Researcher: The target is inosine-5'-monophosphate dehydrogenase from Sulfuracidifex: MIQEKIKKIITRPMVTVTQGTSLLNAVKLMASQGIGSVIIVDNQGKPIGIFTERDLLMAIARGESTNTSIEKIATIGKLITVNEEDSVGKAAKLMHEHNIRHLVVVNQEGAAVGVISIRDIISEKHLLSAISSEPGDEWVGGD

The starting binder is a nanobody: QVQLVESGGGLVQPGRSLRLSCAASGYFIELQLMAWYRQAPGKQRELVASINSGGSAYYADSVKGRFTISRDNGKNTVYLQMNSLKPEDTAVYYCNVGAGRYWGQGTQVTVSS

Where do they meet?

Modeller: The site spans the target's Met14 to Thr21 stretch, a helix bearing Asn25, Lys28, Leu29 and Ser32, and Val41 with the following loop to Gly45. Every structure and outcome here is computed, and none is measured. Numbering runs sequentially along each chain, with no antibody scheme.

Researcher: Binder Tyr58 rests against target Gln44, and binder Gly98's backbone hydrogen-bonds to target Thr16. Would Tyr58→Arg/Gly98→Arg tighten or loosen the grip?

Modeller: Loosen it greatly, the predictions say. No reliable pose emerges, so neither mutation can be singled out.

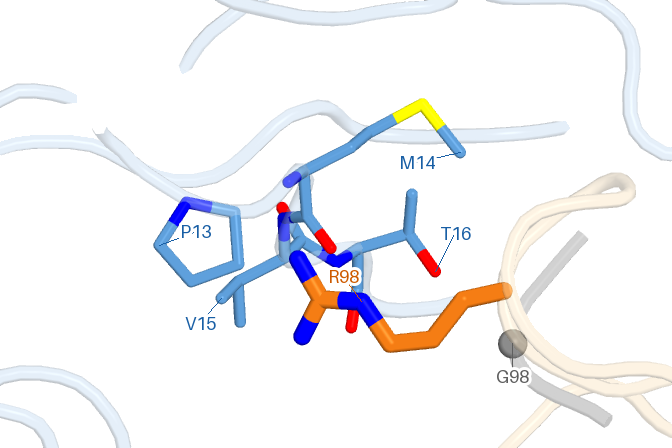
Gly98→Arg is overlaid on the earlier pose, with the old residue gray, the new one orange and target Pro13 to Thr16 blue. The close-ups each come from a single predicted structure, whose polar contacts are dashed; the text goes by what most predictions agree on, which may be fewer bonds.

Researcher: Binder Ser50 hydrogen-bonds to target Asn43's backbone. True or false: Ser50→Gly/Tyr58→Arg would favor binding.

Modeller: False; it is predicted to disfavor binding strongly, with no dependable placement. Losing both a hydroxyl and an aromatic ring may weaken the hold on that target loop.

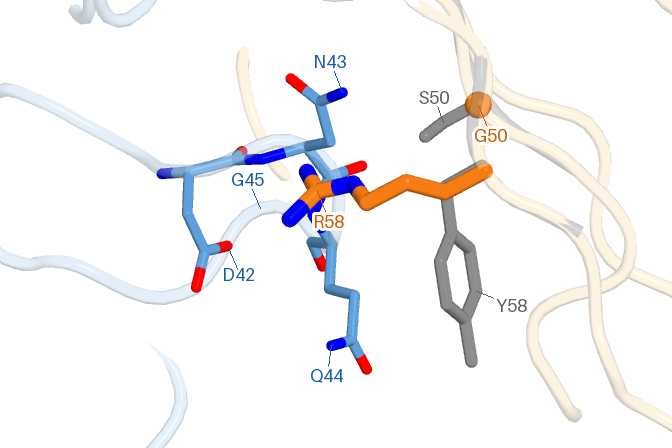
Ser50→Gly/Tyr58→Arg is overlaid on the earlier pose beside target Asp42 to Gly45.

Researcher: Binder Ser53 hydrogen-bonds to target Thr18. Is binding preserved in the Ser50→Thr/Ser53→Phe candidate?

Modeller: No, predicted binding falls sharply, and the pose is uncertain. Phenylalanine cannot make serine's hydrogen bond, and either larger side chain might crowd the site.

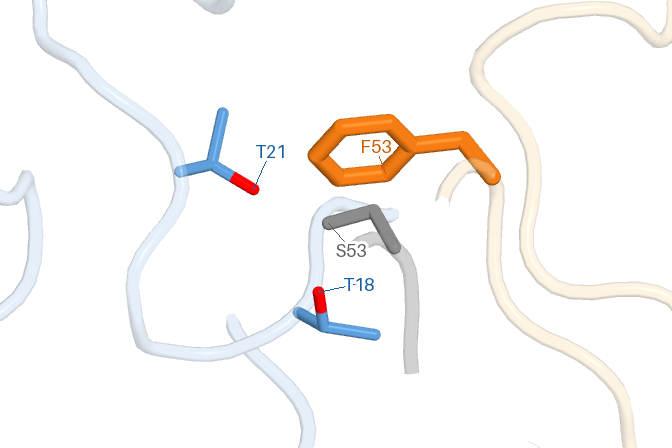
Ser53→Phe appears with target Thr18 and Thr21.

Researcher: Binder Phe28 lies against target Lys28 and Leu29, while binder Ala57 grazes target Asn43. True or false: Phe28→Leu/Ala57→Tyr would cost some binding.

Modeller: True, modelled binding drops. Leucine keeps no lasting target contact, and tyrosine still only grazes Asn43. Lost packing against the helix is the likelier cause, though the mutations aren't separated.

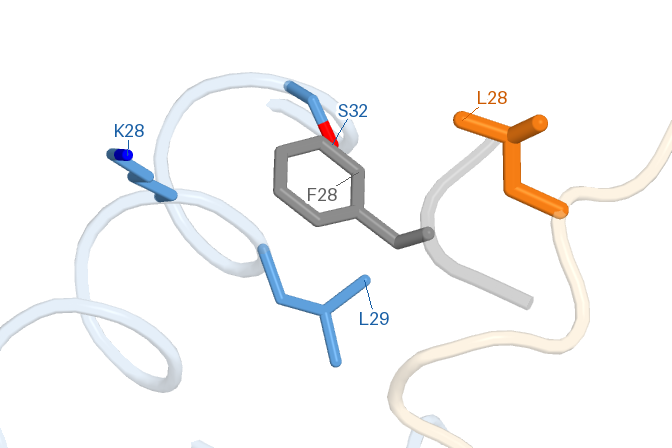
Phe28→Leu appears with target Lys28, Leu29 and Ser32.

Researcher: Binder Gln32 hydrogen-bonds to target Thr16's backbone, and binder Ser56 to target Asn43. Would Gln32→Met/Ser56→Asp tighten or loosen the grip?

Modeller: Tighten it, by prediction, so this becomes the parent sequence. Methionine brushes target Thr16 and Thr18, and aspartate brushes Asn43. Binder Tyr58 gains packing against Asn43, while binder Asn52 loses its hydrogen bond there and binder Arg101 its packing against target Met14. These contacts don't readily explain the gain.

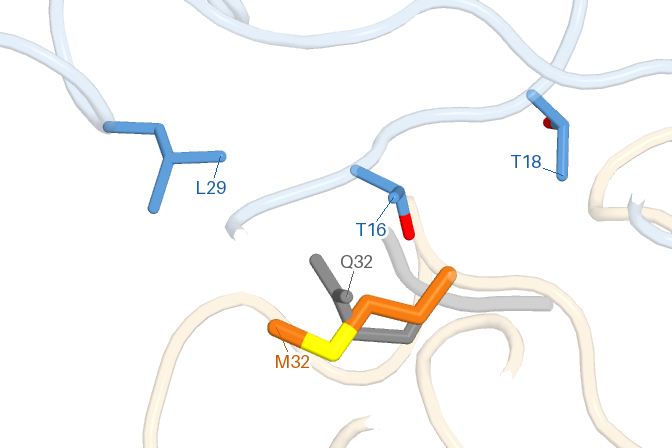
Gln32→Met appears with target Thr16, Thr18 and Leu29.

Researcher: Binder Ala99 now nestles against target Thr16 and Val41, and binder Ser50 keeps its hydrogen bond. True or false: relative to the parent sequence, Ser50→Asn/Ala99→Ser would favor binding.

Modeller: False; computed binding is far weaker, with no trustworthy pose. Asparagine may be too long for that bond, or serine too polar beside Val41.

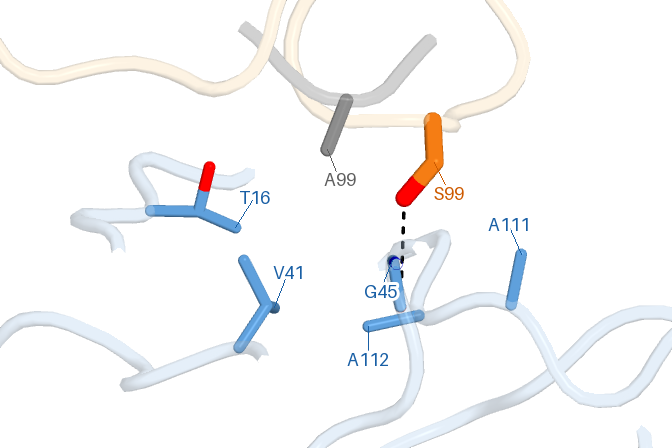
Ala99→Ser appears with target Thr16, Val41 and Gly45.

Researcher: Binder Leu33 sits against target Thr18 and Asn43. Is binding preserved with Leu33→Met?

Modeller: No, it's predicted to be greatly reduced, and the new contacts can't be assigned. Methionine is also hydrophobic, so leucine's shape probably matters.

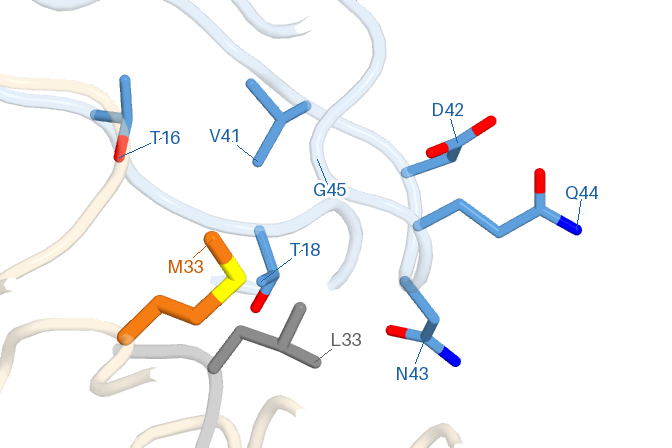
Leu33→Met appears with target Thr16, Thr18 and Val41 to Gly45.

Researcher: Binder Tyr58 lies across target Asn43 and Gln44. True or false: Tyr58→Asn would cost some binding.

Modeller: True, the predicted loss is large, and no clear pose remains. A short amide probably cannot replace the broad ring against this loop.

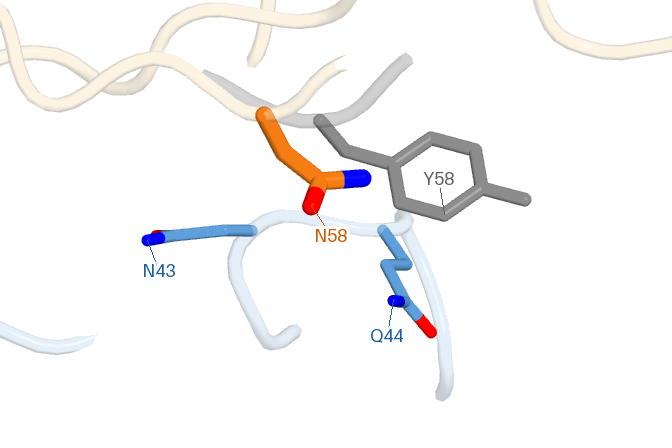
Tyr58→Asn appears with target Asn43 and Gln44.

Researcher: Back at binder Leu33, against target Thr18 and Asn43, would Leu33→Val tighten or loosen the grip?

Modeller: Loosen it severely in the model, leaving the placement unresolved. Valine is shorter and branches nearer the backbone, so it may not fill leucine's space.

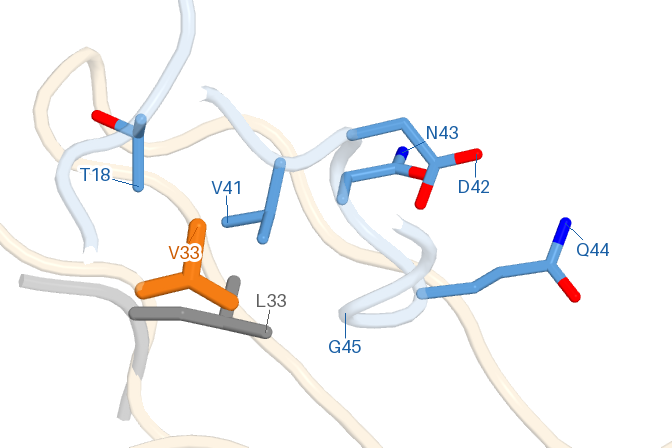
Leu33→Val is overlaid on the earlier pose beside target Thr18 and Val41 to Gly45.

Researcher: Binder Arg101 touches target Pro13 and hydrogen-bonds to target Met14's backbone, while binder Tyr58 still covers the loop. True or false: Tyr58→Arg/Arg101→Lys would favor binding.

Modeller: False; expected binding is much weaker, without a credible pose. Every candidate lacking Tyr58 fares badly, which points to the missing ring, although lysine may contribute.

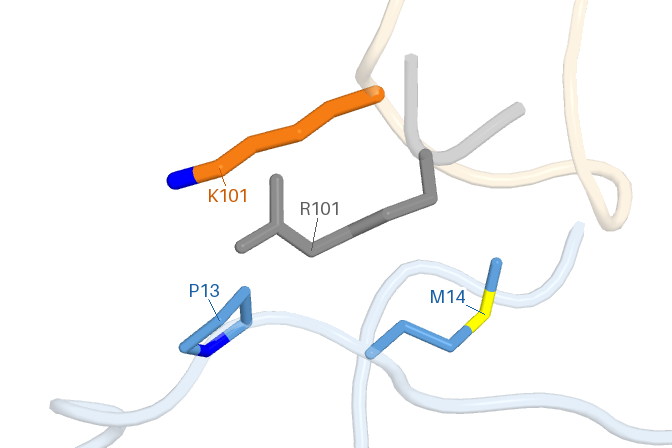
Arg101→Lys is overlaid on the earlier pose beside target Pro13 and Met14.

Researcher: Binder Ile29 has no persistent target contact, and Arg101 has those just described. Is binding preserved with Ile29→Val/Arg101→Gln?

Modeller: Preserved and improved, by prediction, making this the parent sequence. Glutamine keeps the backbone hydrogen bond and also packs against target Met14. Valine stays off the interface, and binder Ala99 loses contact with target Thr16. A neutral donor seems sufficient at binder position 101, but either mutation could supply the gain.

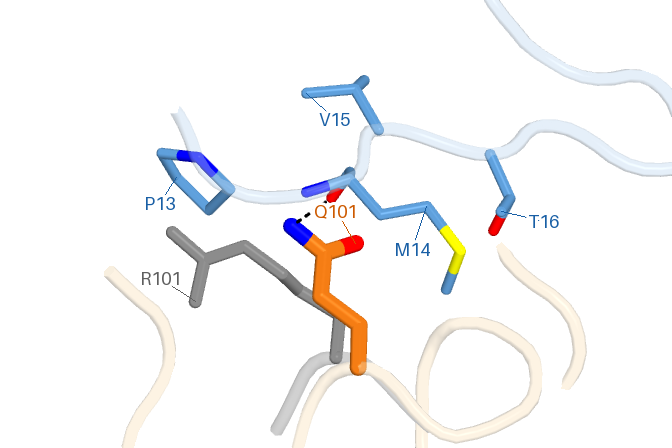
Arg101→Gln appears with target Pro13 to Thr16.

Researcher: Binder Ser50 bonds to the backbone of target Asn43, a residue binder Asp56 only skims. True or false: Ser50→Asp/Asp56→Gly would cost some binding.

Modeller: True, computed binding falls steeply, with no settled pose. All the replacements of Ser50 accompany large losses, suggesting its small hydroxyl suits this loop, but each comes with another mutation.

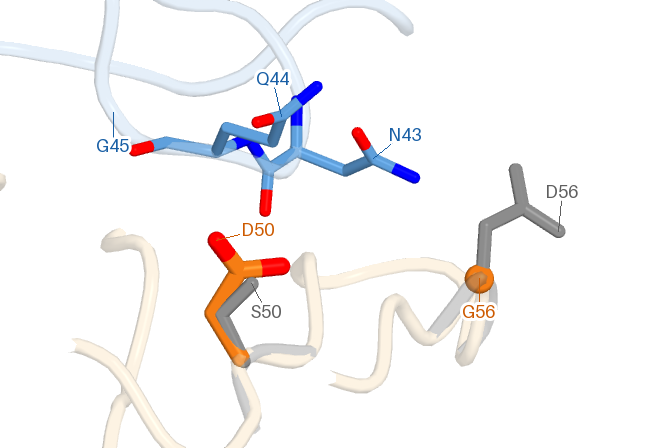
Ser50→Asp/Asp56→Gly is overlaid on the earlier pose beside target Asn43, Gln44 and Gly45.

Researcher: Binder Phe28 now meets target Lys28, Leu29 and Ser32, and binder Asp56 still skims target Asn43. Would Phe28→Met/Asp56→Lys tighten or loosen the grip?

Modeller: Loosen it, the model suggests. Methionine keeps Lys28 and Leu29, binder Tyr27 picks up Ser32, and the new lysine hardly reaches Asn43. Binder Leu31 loses its backbone hydrogen bond with target Thr18 and its packing against target Thr21 and Leu29. The ring may help seat the whole CDR1 loop, though the charge reversal could also matter.

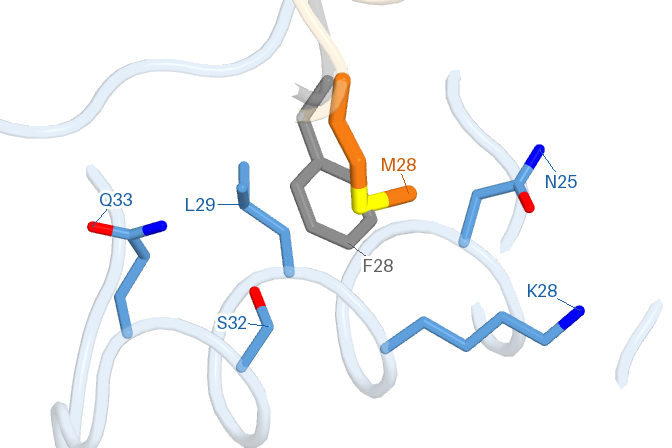
Phe28→Met appears with target Asn25, Lys28, Leu29 and Ser32.

Researcher: Binder Leu33 still contacts target Thr18 and Asn43. True or false: Leu33→Ile would favor binding.

Modeller: False; predicted binding is far poorer. Isoleucine keeps Asn43 but trades Thr18 for target Val41, and binder Leu31 loses its Thr18 backbone bond and its contact with target Thr21. Moving the branch point apparently unsettles CDR1, consistent with methionine and valine also being the wrong shape.

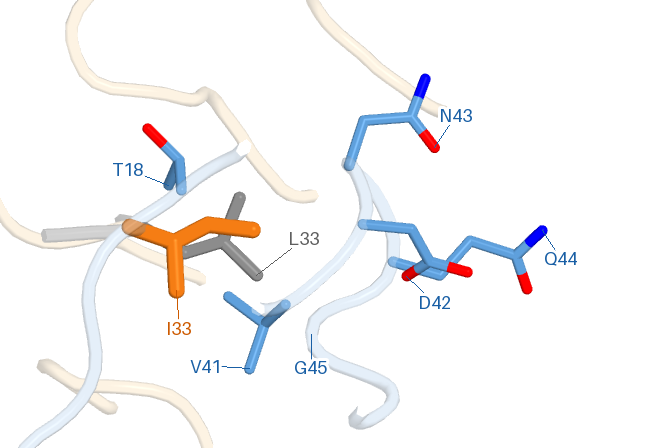
Leu33→Ile appears with target Thr18 and Val41 to Gly45.

Researcher: Binder Asn52 leans on target Thr18. Is binding preserved with Asn52→Gly?

Modeller: Preserved and improved in the predictions, so the mutation joins the parent sequence. Glycine scarcely touches Thr18, and binder Leu47 loses contact with target Gln44. Contacts alone don't explain this; glycine may relieve crowding or backbone strain in CDR2.

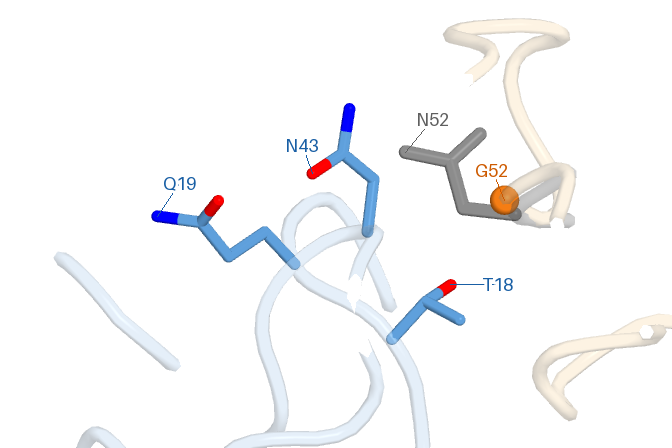
Asn52→Gly appears with target Thr18, Gln19 and Asn43.

Researcher: Which candidate is best overall?

Modeller: The one carrying Ile29→Val/Gln32→Met/Asn52→Gly/Ser56→Asp/Arg101→Gln: QVQLVESGGGLVQPGRSLRLSCAASGYFVELMLMAWYRQAPGKQRELVASIGSGGDAYYADSVKGRFTISRDNGKNTVYLQMNSLKPEDTAVYYCNVGAGQYWGQGTQVTVSS

Its predicted binding is far better than the starting nanobody's, with moderate confidence in the modelled interface.

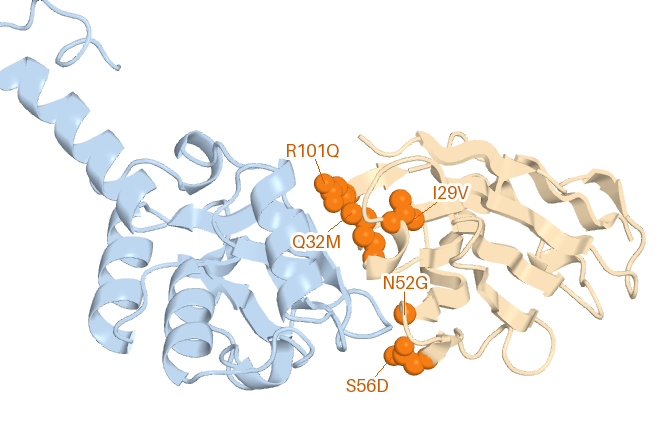
The final complex shows the target pale blue, the binder pale orange and the side chains that differ from the start as orange spheres.

Researcher: What does this target want from a binder?

Modeller: The predictions favor closely fitted packing supported by hydrogen bonds, often to backbone. In CDR1, that means aromatic Phe28 on the target helix, hydrophobic Leu31 beside it with its backbone bonded to target Thr18, and specifically leucine at 33. The target's Asn43 and Gln44 loop suits the ring of binder Tyr58 and the small hydroxyl of binder Ser50, while binder Ser53 bonds to target Thr18 and glycine is preferred to asparagine at binder position 52. In CDR3, Gly98 and small, nonpolar Ala99 lie against target Thr16, with Ala99 also meeting target Val41 and Gly45, and Gln101 offers a donor to target Met14's backbone.

The predictions most directly disfavor swapping binder Leu33, even for similar hydrophobic residues, or trading Tyr58's ring for a short amide. Replacing binder Phe28 or Ser50, or enlarging Ser53, Gly98 or Ala99, also looks risky, though that evidence comes from paired mutations.